# Shaping a minibinder against archaeal adenylate kinase

Our target is an archaeal adenylate kinase, an enzyme that transfers phosphate between adenine nucleotides. The site is mostly helical, with loops contributing charged and polar side chains. The binder is an 80-residue miniprotein that faces it largely with a four-stranded sheet.

Target sequence: MNLIFVGPQGSGKGTYGKMISEKLCVPHISMGDLLRNYNGKHKDEIQALMKAGKLGPLALTLEIIKERLSESDAKKGFILDGFPRNLEQARELDKIAKVDKVIDIEVPEDLTIKRLNGRWSCPKCGTPYNIYFDDKPKVSGICDKDGEKLVQRADDADINVIKARLQVYHSETEPILDYYTKKVIVINGDQHKDKAVEDILNKVRKG

Starting binder: QDEFIKFLEEAVKKFLEEEFGDIEDLRFDYDKEENYLTAFYKDKDTGEKKTFIYFIDYFGYSLVIYANGDVEEYEMRLNQ

Backbone model:
């Protein structure tokens, strides 16, 4: 079962993708992790071509994905996250892999903004908090575990920056849902994560 | 890897200097989950604070967010 997860930042798609990966026993393959951890047979050639300006990023990405999908753990299926991000990428992916279902995580934009704008974390222990929800700190701005001052990402502090990031999803990524139309499974992302995962499993298993 | 992100940070710095001239207070945040790099900086001549976002997974698609909230689209090429 080959799945694509689609949703704006703050939709929960990464969390659901990891949980479904565990339930289906298939790898959760994120584009960010592929680029960060790439140490494949093409590494030196790719770096030389990129520095020389001779290799396009889409062709590079498709080779890296193709190499990753050929590994033994992906033979029974996989979950892609962060690719495809637009129509061109979706068309090129179809040339190298079969997409069975597209999991579309739908969340009201107001909720997505709160999930991002309200994110704070402890720089010492890494504990995450959200000031708009039940996982807020007991004392404003202070980590419950160690008393350190919480930090917020600068790009979460500015609503205009958040909205600009969300608009990229709507203008560039969301059109792939029309491309995949009959393969799209719509999931309500405004529910408890366990319920969302159960809903995904039932719909992919026809259960 | 950290090495690729450091390369990208240097490329962004050069792009911003070429497009906008002298900049100050440049700092970066990398979003691992969504795979984009954000640069926060100040225009040295006007003092205006700006935000630049490079979307790695959209292959150079980029935004400048001005202090007033206006947004301008760019394409930053890594192959130069």

Every structure and binding outcome here comes from computer prediction, with nothing measured. Swaps are always in the binder, and the partners they touch belong to the target. Each trial is compared with the parent sequence, the best design up to that point.

## The face of the sheet

The first trial pairs D29F with I65V. Asp29, on the first strand, sits near the like-charged Asp155, while Ile65, on the fourth, rests on Val161 and Ala164. Is this a downgrade? No, it is a predicted upgrade, and both swaps enter the parent sequence. Phe29 lies against Arg153 and Asp155, and Val65 against Asn160 and Val161. Trading charge repulsion for packing probably helps, though either swap could be responsible.

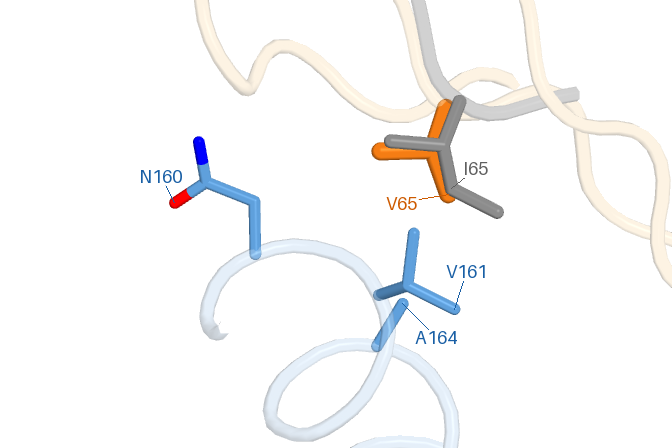
I65V near the target's Asn160, Val161 and Ala164, with the old side chain gray, the new one orange and target residues blue. Dashes in these pictures mark polar contacts in a single prediction; the text goes by what most predictions agree on, which may be fewer bonds.

Next come I53E and D57Y. Ile53, on the third strand, grazes Val161 and Arg165. Asp57, in the following loop, forms a salt bridge with Arg85 and a backbone hydrogen bond to Gln89. Do they help or hurt? They hurt predicted binding badly. No reliable pose emerges, so we can only suspect the charge beside Val161 or the bulky ring at 57.

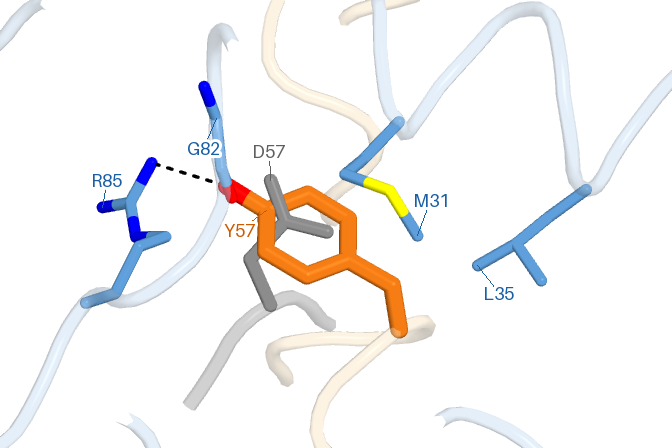
D57Y with the target's Met31, Leu35, Gly82 and Arg85.

## The chain ends and the loop into strand two

Now take Q1M and N79S. Gln1 leans on Arg36, and Asn79 brushes Ala52 and Gly53. A colleague expects poorer binding; do you agree? Predicted binding is in fact comparable. Met1 keeps the Arg36 contact and Ser79 settles against Lys54, suggesting tolerant chain ends.

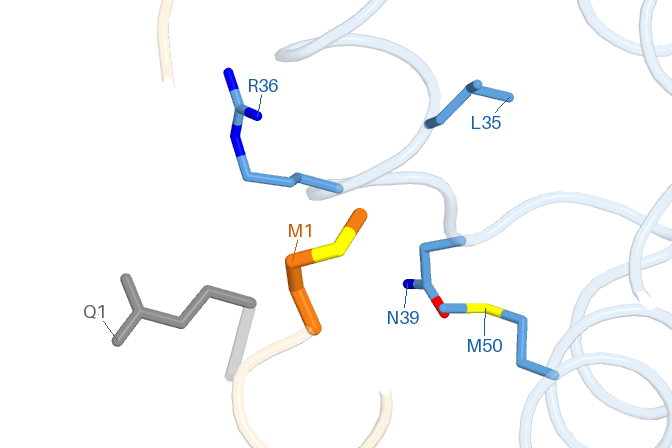
Q1M with the target's Leu35, Arg36, Asn39 and Met50.

Consider E3K with Y36F. Glu3, in the helix, has no lasting partner. Tyr36, on the second strand, hydrogen-bonds to Gln9, Arg153, Asp155 and Arg165. Briefly, what happens to binding? No real effect is predicted. Lys3 also lacks a partner, while Phe36 loses those bonds but packs against Gln9 and Arg165. The ring may matter more than its hydroxyl.

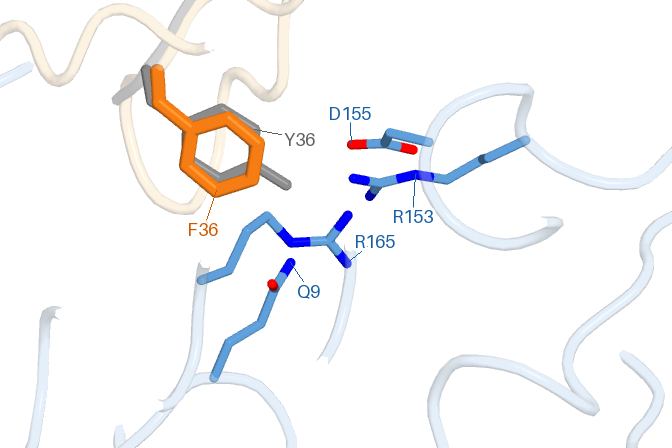
Y36F among the target's Gln9, Arg153, Asp155 and Arg165.

Try E34M and I53F. The loop residue Glu34 makes salt bridges with Lys13 and Arg85, and Ile53 only skims the target. Does this strengthen binding? No, it is predicted to become far weaker. Phe53 packs against Val161 and Arg165, and Met34 touches Gln9 and bonds to Arg85 through the backbone. The lost salt bridges are a likely cause, although Phe53 may share the blame.

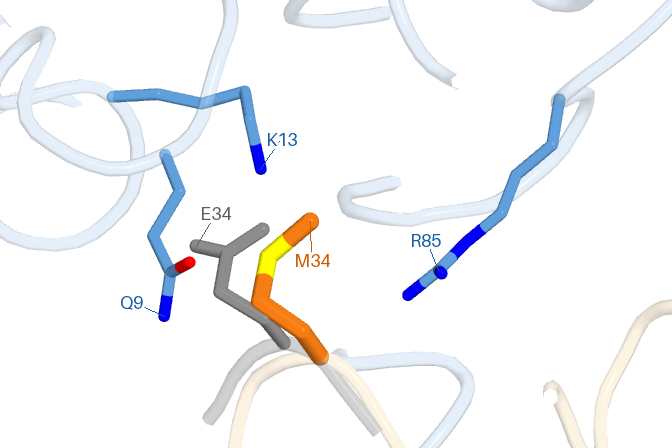
E34M with the target's Gln9, Lys13 and Arg85.

Now F4M joins N79V. Phe4, in the helix, rests on Met50, and Asn79 lies at the fringe. Keep, cut or indifferent? Indifferent: computed binding is flat, so the parent stays. Met4 has no consistent partner and Val79 just reaches Met50, so the phenylalanine's contact seems dispensable.

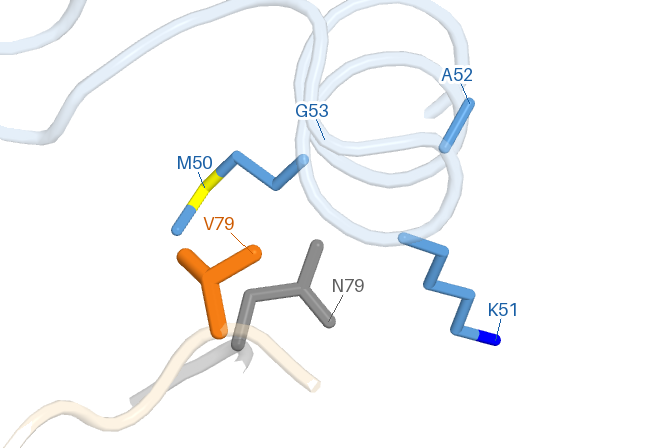
N79V near the target's Met50, Lys51, Ala52 and Gly53.

F4P and N79M replace the same residues, the ring on Met50 and the amide near Ala52 and Gly53. Should we call this a downgrade? No, the prediction is a lateral move. Pro4 still meets Met50, and Met79 stays marginal. Proline can disrupt helices, but is perhaps tolerated so near the start.

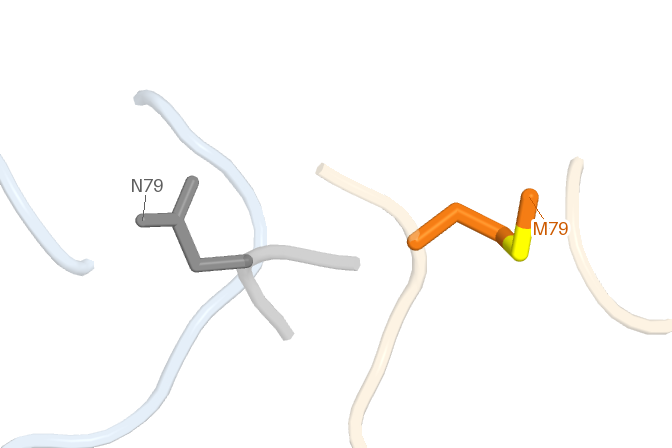
N79M, with the old binder overlaid on the new pose and no target residue near enough to draw.

## The last hairpin and its neighbours

Turn to F55M and Y61L. Phe55, on the third strand, covers Arg165 and Val168, while Tyr61, on the fourth, covers Val168 and Glu172. Help or hurt? They hurt severely in the prediction. Met55 meets Arg85, Val168 and Glu172, and Leu61 loses steady contact. The pose shifts, breaking the salt bridge from the binder's Glu34 to Arg85. Removing both rings probably unseats the sheet.

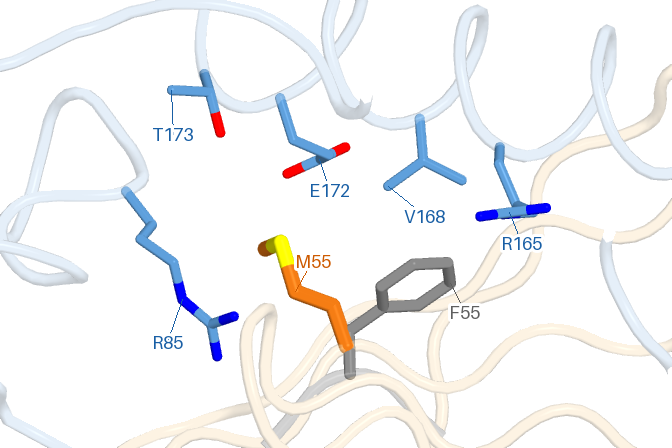
F55M with the target's Arg85, Arg165, Val168, Glu172 and Thr173.

What about D57N with Y61K? Asp57 pairs with Arg85, and Tyr61 lies over Val168 and Glu172. Is a skeptic right to expect weaker binding? No, it is predicted to be stronger, and both swaps join the parent sequence. Asn57 gives up the salt bridge but hydrogen-bonds to the backbone of Gly82 and keeps the Gln89 bond. Lys61 preserves the packing and adds a salt bridge to Glu172. Either new bond might explain the gain.

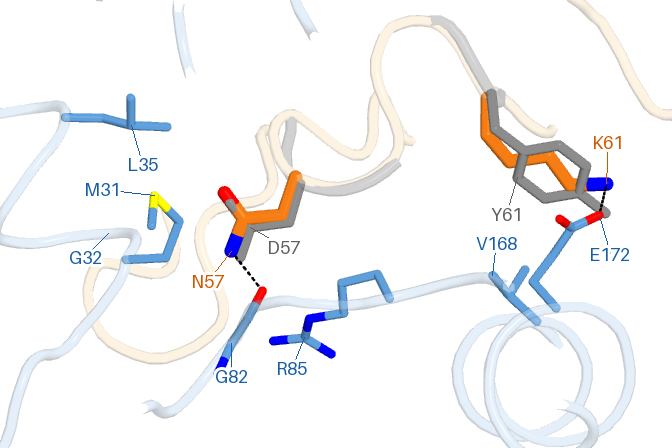
D57N and Y61K with target residues including Gly82, Arg85, Val168 and Glu172.

Next are T38H and N57K. Thr38, on the second strand, touches Asp155, and Asn57 bonds to Gly82 and Gln89. The effect? Predicted binding is greatly impaired. His38 reaches Asp155 and Arg165, while Lys57 loses both hydrogen bonds and brings positive charge up to Arg85. That repulsion is a plausible culprit, though the histidine is not tested alone.

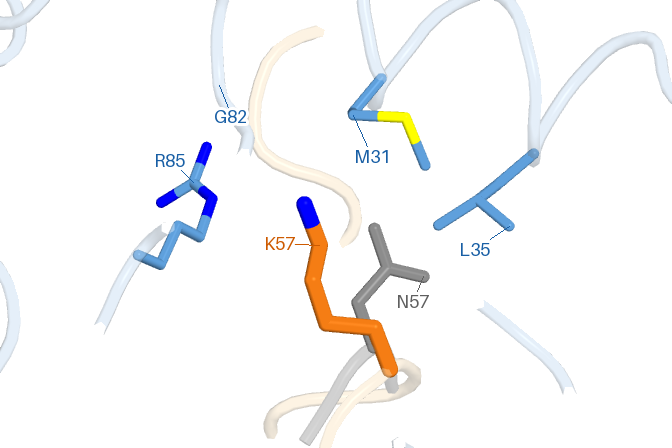
N57K near the target's Met31, Leu35, Gly82 and Arg85, with the old binder overlaid on the new pose.

Y58Q and F59N alter the hairpin's loop. Tyr58 hydrogen-bonds to Arg85 and Thr173 and lies on Val168 and Glu172. Phe59 nestles against the target's Leu58, Thr61, Phe83 and Gln89. Does binding strengthen? No, it is predicted to stay about the same. Gln58 retains only Arg85, and Asn59 skims Asn86 and Glu88. The contacts do not explain why so much loss costs so little.

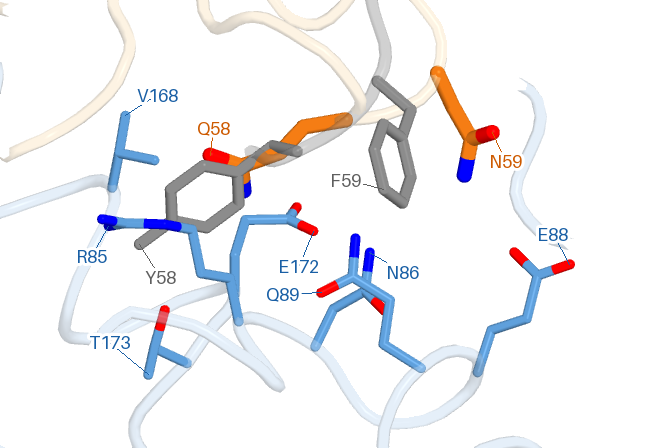
Y58Q and F59N with target residues including Arg85, Asn86, Glu88, Gln89 and Thr173.

Now N35P accompanies Y58H. Asn35, opening the second strand, touches Gly32, and Tyr58 spans Arg85 and the helix bearing Thr173. Your call: keep, cut or indifferent? Cut, as modelled binding worsens. Pro35 still touches Gly32, and His58 meets Arg85 and Glu172 without the hydrogen bonds. Since Gln58 also lacks those bonds, strain from a proline in the strand is a reasonable suspicion.

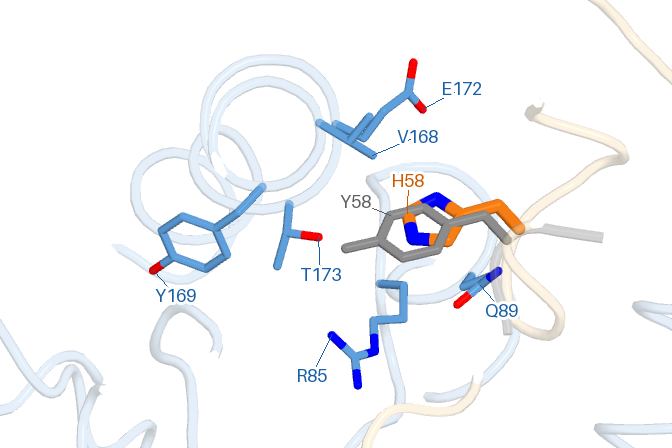
Y58H with target residues including Arg85, Val168, Glu172 and Thr173.

## The second strand and its surroundings

Take Y36S with F40I. Tyr36 packs against Gln9 and Arg165 amid its hydrogen bonds, and Phe40 covers Ala154 and Asp155. Is this a step down? Yes, a predicted downgrade. Ile40 keeps the same partners, but Ser36 manages only a bond to Arg165. Given that phenylalanine is tolerated at 36, the missing ring may be the cost.

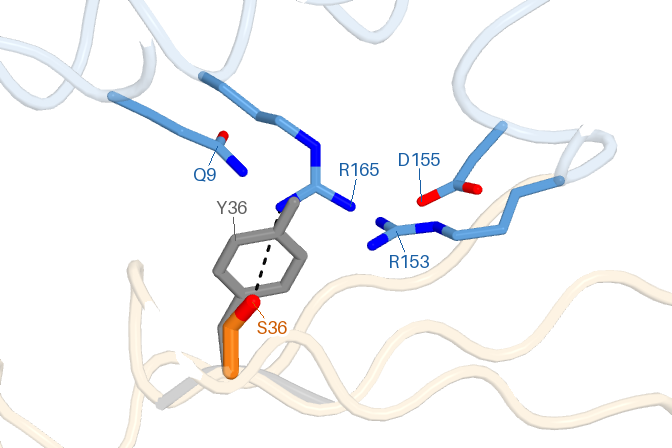
Y36S among the target's Gln9, Arg153, Asp155 and Arg165.

F40W and F55N replace the rings on Ala154 and Asp155 and on Arg165 and Val168, respectively. Do they help or hurt? They hurt, by a large predicted margin. Trp40 holds its contacts, but Asn55 merely brushes Arg85, and the binder's Tyr36 loses its bonds to Gln9 and Arg153. Losing Phe55 again looks costly, though tryptophan's bulk could contribute.

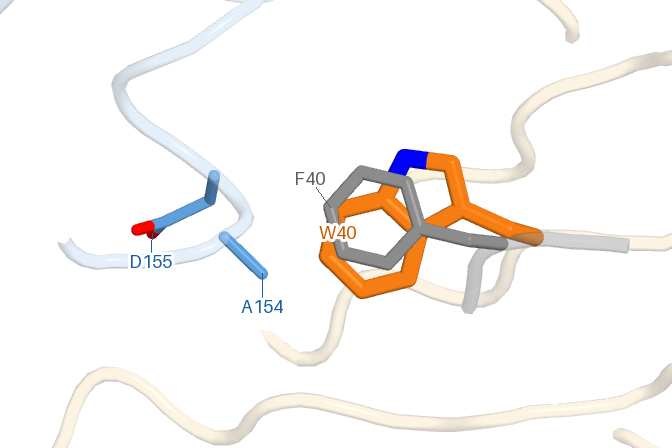
F40W beside the target's Ala154 and Asp155.

Consider Y36W and L63K. Tyr36 sits between Gln9 and Arg165, and Leu63, on the fourth strand, rests on Ala164 and Val168. Would a colleague be right to expect poorer binding? No, computed binding is comparable. Trp36 keeps the packing without the hydrogen bonds. Lys63 keeps leucine's partners, presumably using its hydrocarbon stem.

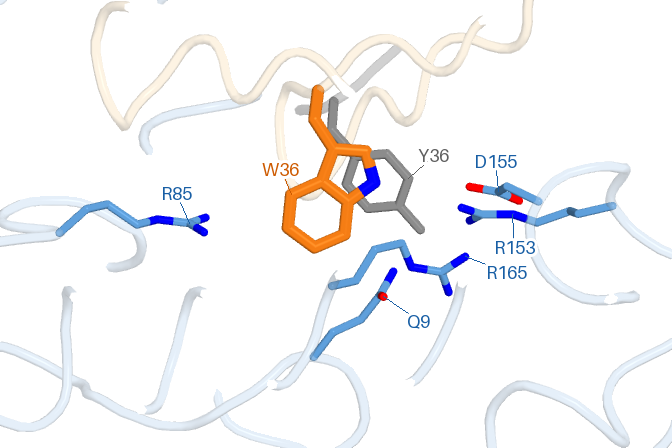
Y36W with the target's Gln9, Arg85, Arg153, Asp155 and Arg165.

Then come E34G and F40Y. Glu34 bridges Lys13 and Arg85, and Phe40 lies on Ala154 and Asp155. Briefly, the consequence? Predicted binding is sharply impaired. Tyr40 adds a hydrogen bond to the backbone of Asp155, but Gly34 offers only a backbone bond to Arg85. As with methionine, losing the carboxylate seems the likeliest cause, though neither swap is isolated.

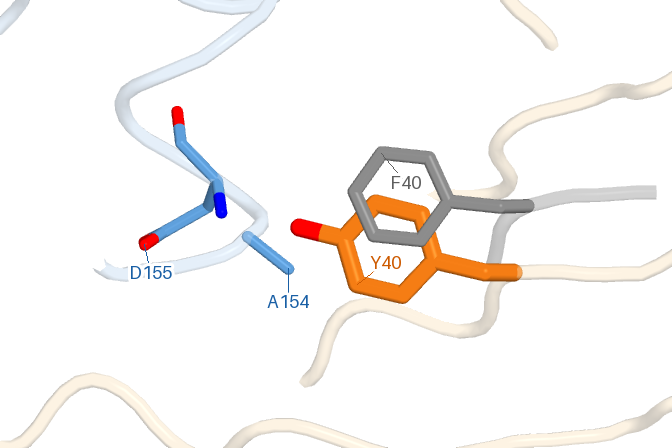
F40Y beside the target's Ala154 and Asp155.

F29I and F40L change two rings flanking Asp155: Phe29 also touches Arg153, and Phe40 also touches Ala154. Is binding strengthened? No, it is predicted to hold roughly level. Ile29 spans all three residues, while Leu40 hardly reaches Ala154. Apparently neither position needs an aromatic ring, unless one swap offsets the other.

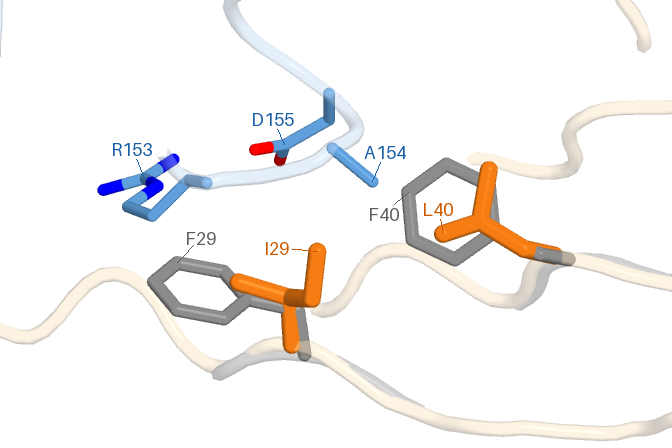
F29I and F40L with the target's Arg153, Ala154 and Asp155.

Now pair Q1Y with Y36W. Gln1 touches the target's Arg36, and the binder's Tyr36 bonds to Gln9, Arg153, Asp155 and Arg165. Keep, cut or indifferent? Cut, since predicted binding worsens. Tyr1 finds no stable partner, Trp36 again packs without hydrogen bonds, and the binder's Phe55 leaves Arg165. Tryptophan is tolerated alongside L63K, so suspicion falls on Tyr1 or on the combination.

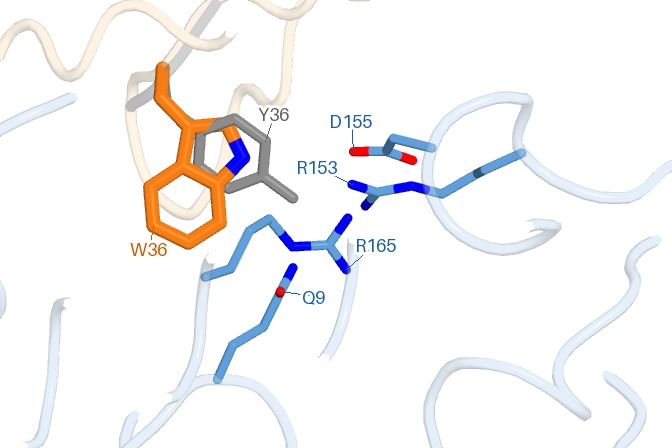
Y36W among the target's Gln9, Arg153, Asp155 and Arg165.

## What this target asks of a binder

The best design carries D29F, I65V, D57N and Y61K. It is predicted to bind far better than the starting binder, with a confidently modelled interface.

Final binder: QDEFIKFLEEAVKKFLEEEFGDIEDLRFFYDKEENYLTAFYKDKDTGEKKTFIYFINYFGKSLVVYANGDVEEYEMRLNQ

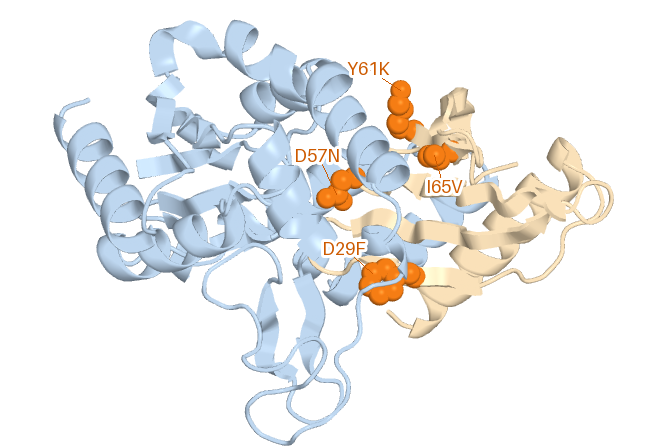
The final complex, with the target pale blue, the binder pale orange and side chains changed from the start as orange spheres.

Because the swaps come in pairs, these preferences are inferences. The predictions favor a glutamate at binder position 34, facing the target's Lys13 and Arg85, and a phenylalanine at 55, over Arg165 and Val168. They favor an aromatic ring at 36, between Gln9 and Arg165, and a hydrophobic side chain at 29 in place of an acid near Asp155. Asparagine at 57, bonded to Gly82's backbone, works with lysine at 61, paired with Glu172, and valine suits 65, beside Val161.

Binder positions 3, 4 and 79 look permissive, and 58 and 59 tolerate small amides together. The predictions argue against removing the charge at 34 or the ring at 55, and against serine at 36, proline at 35, and lysine or tyrosine at 57. Isoleucine at 53 and phenylalanine at 40 remain the safer choices, since no variant replacing either is predicted to bind better.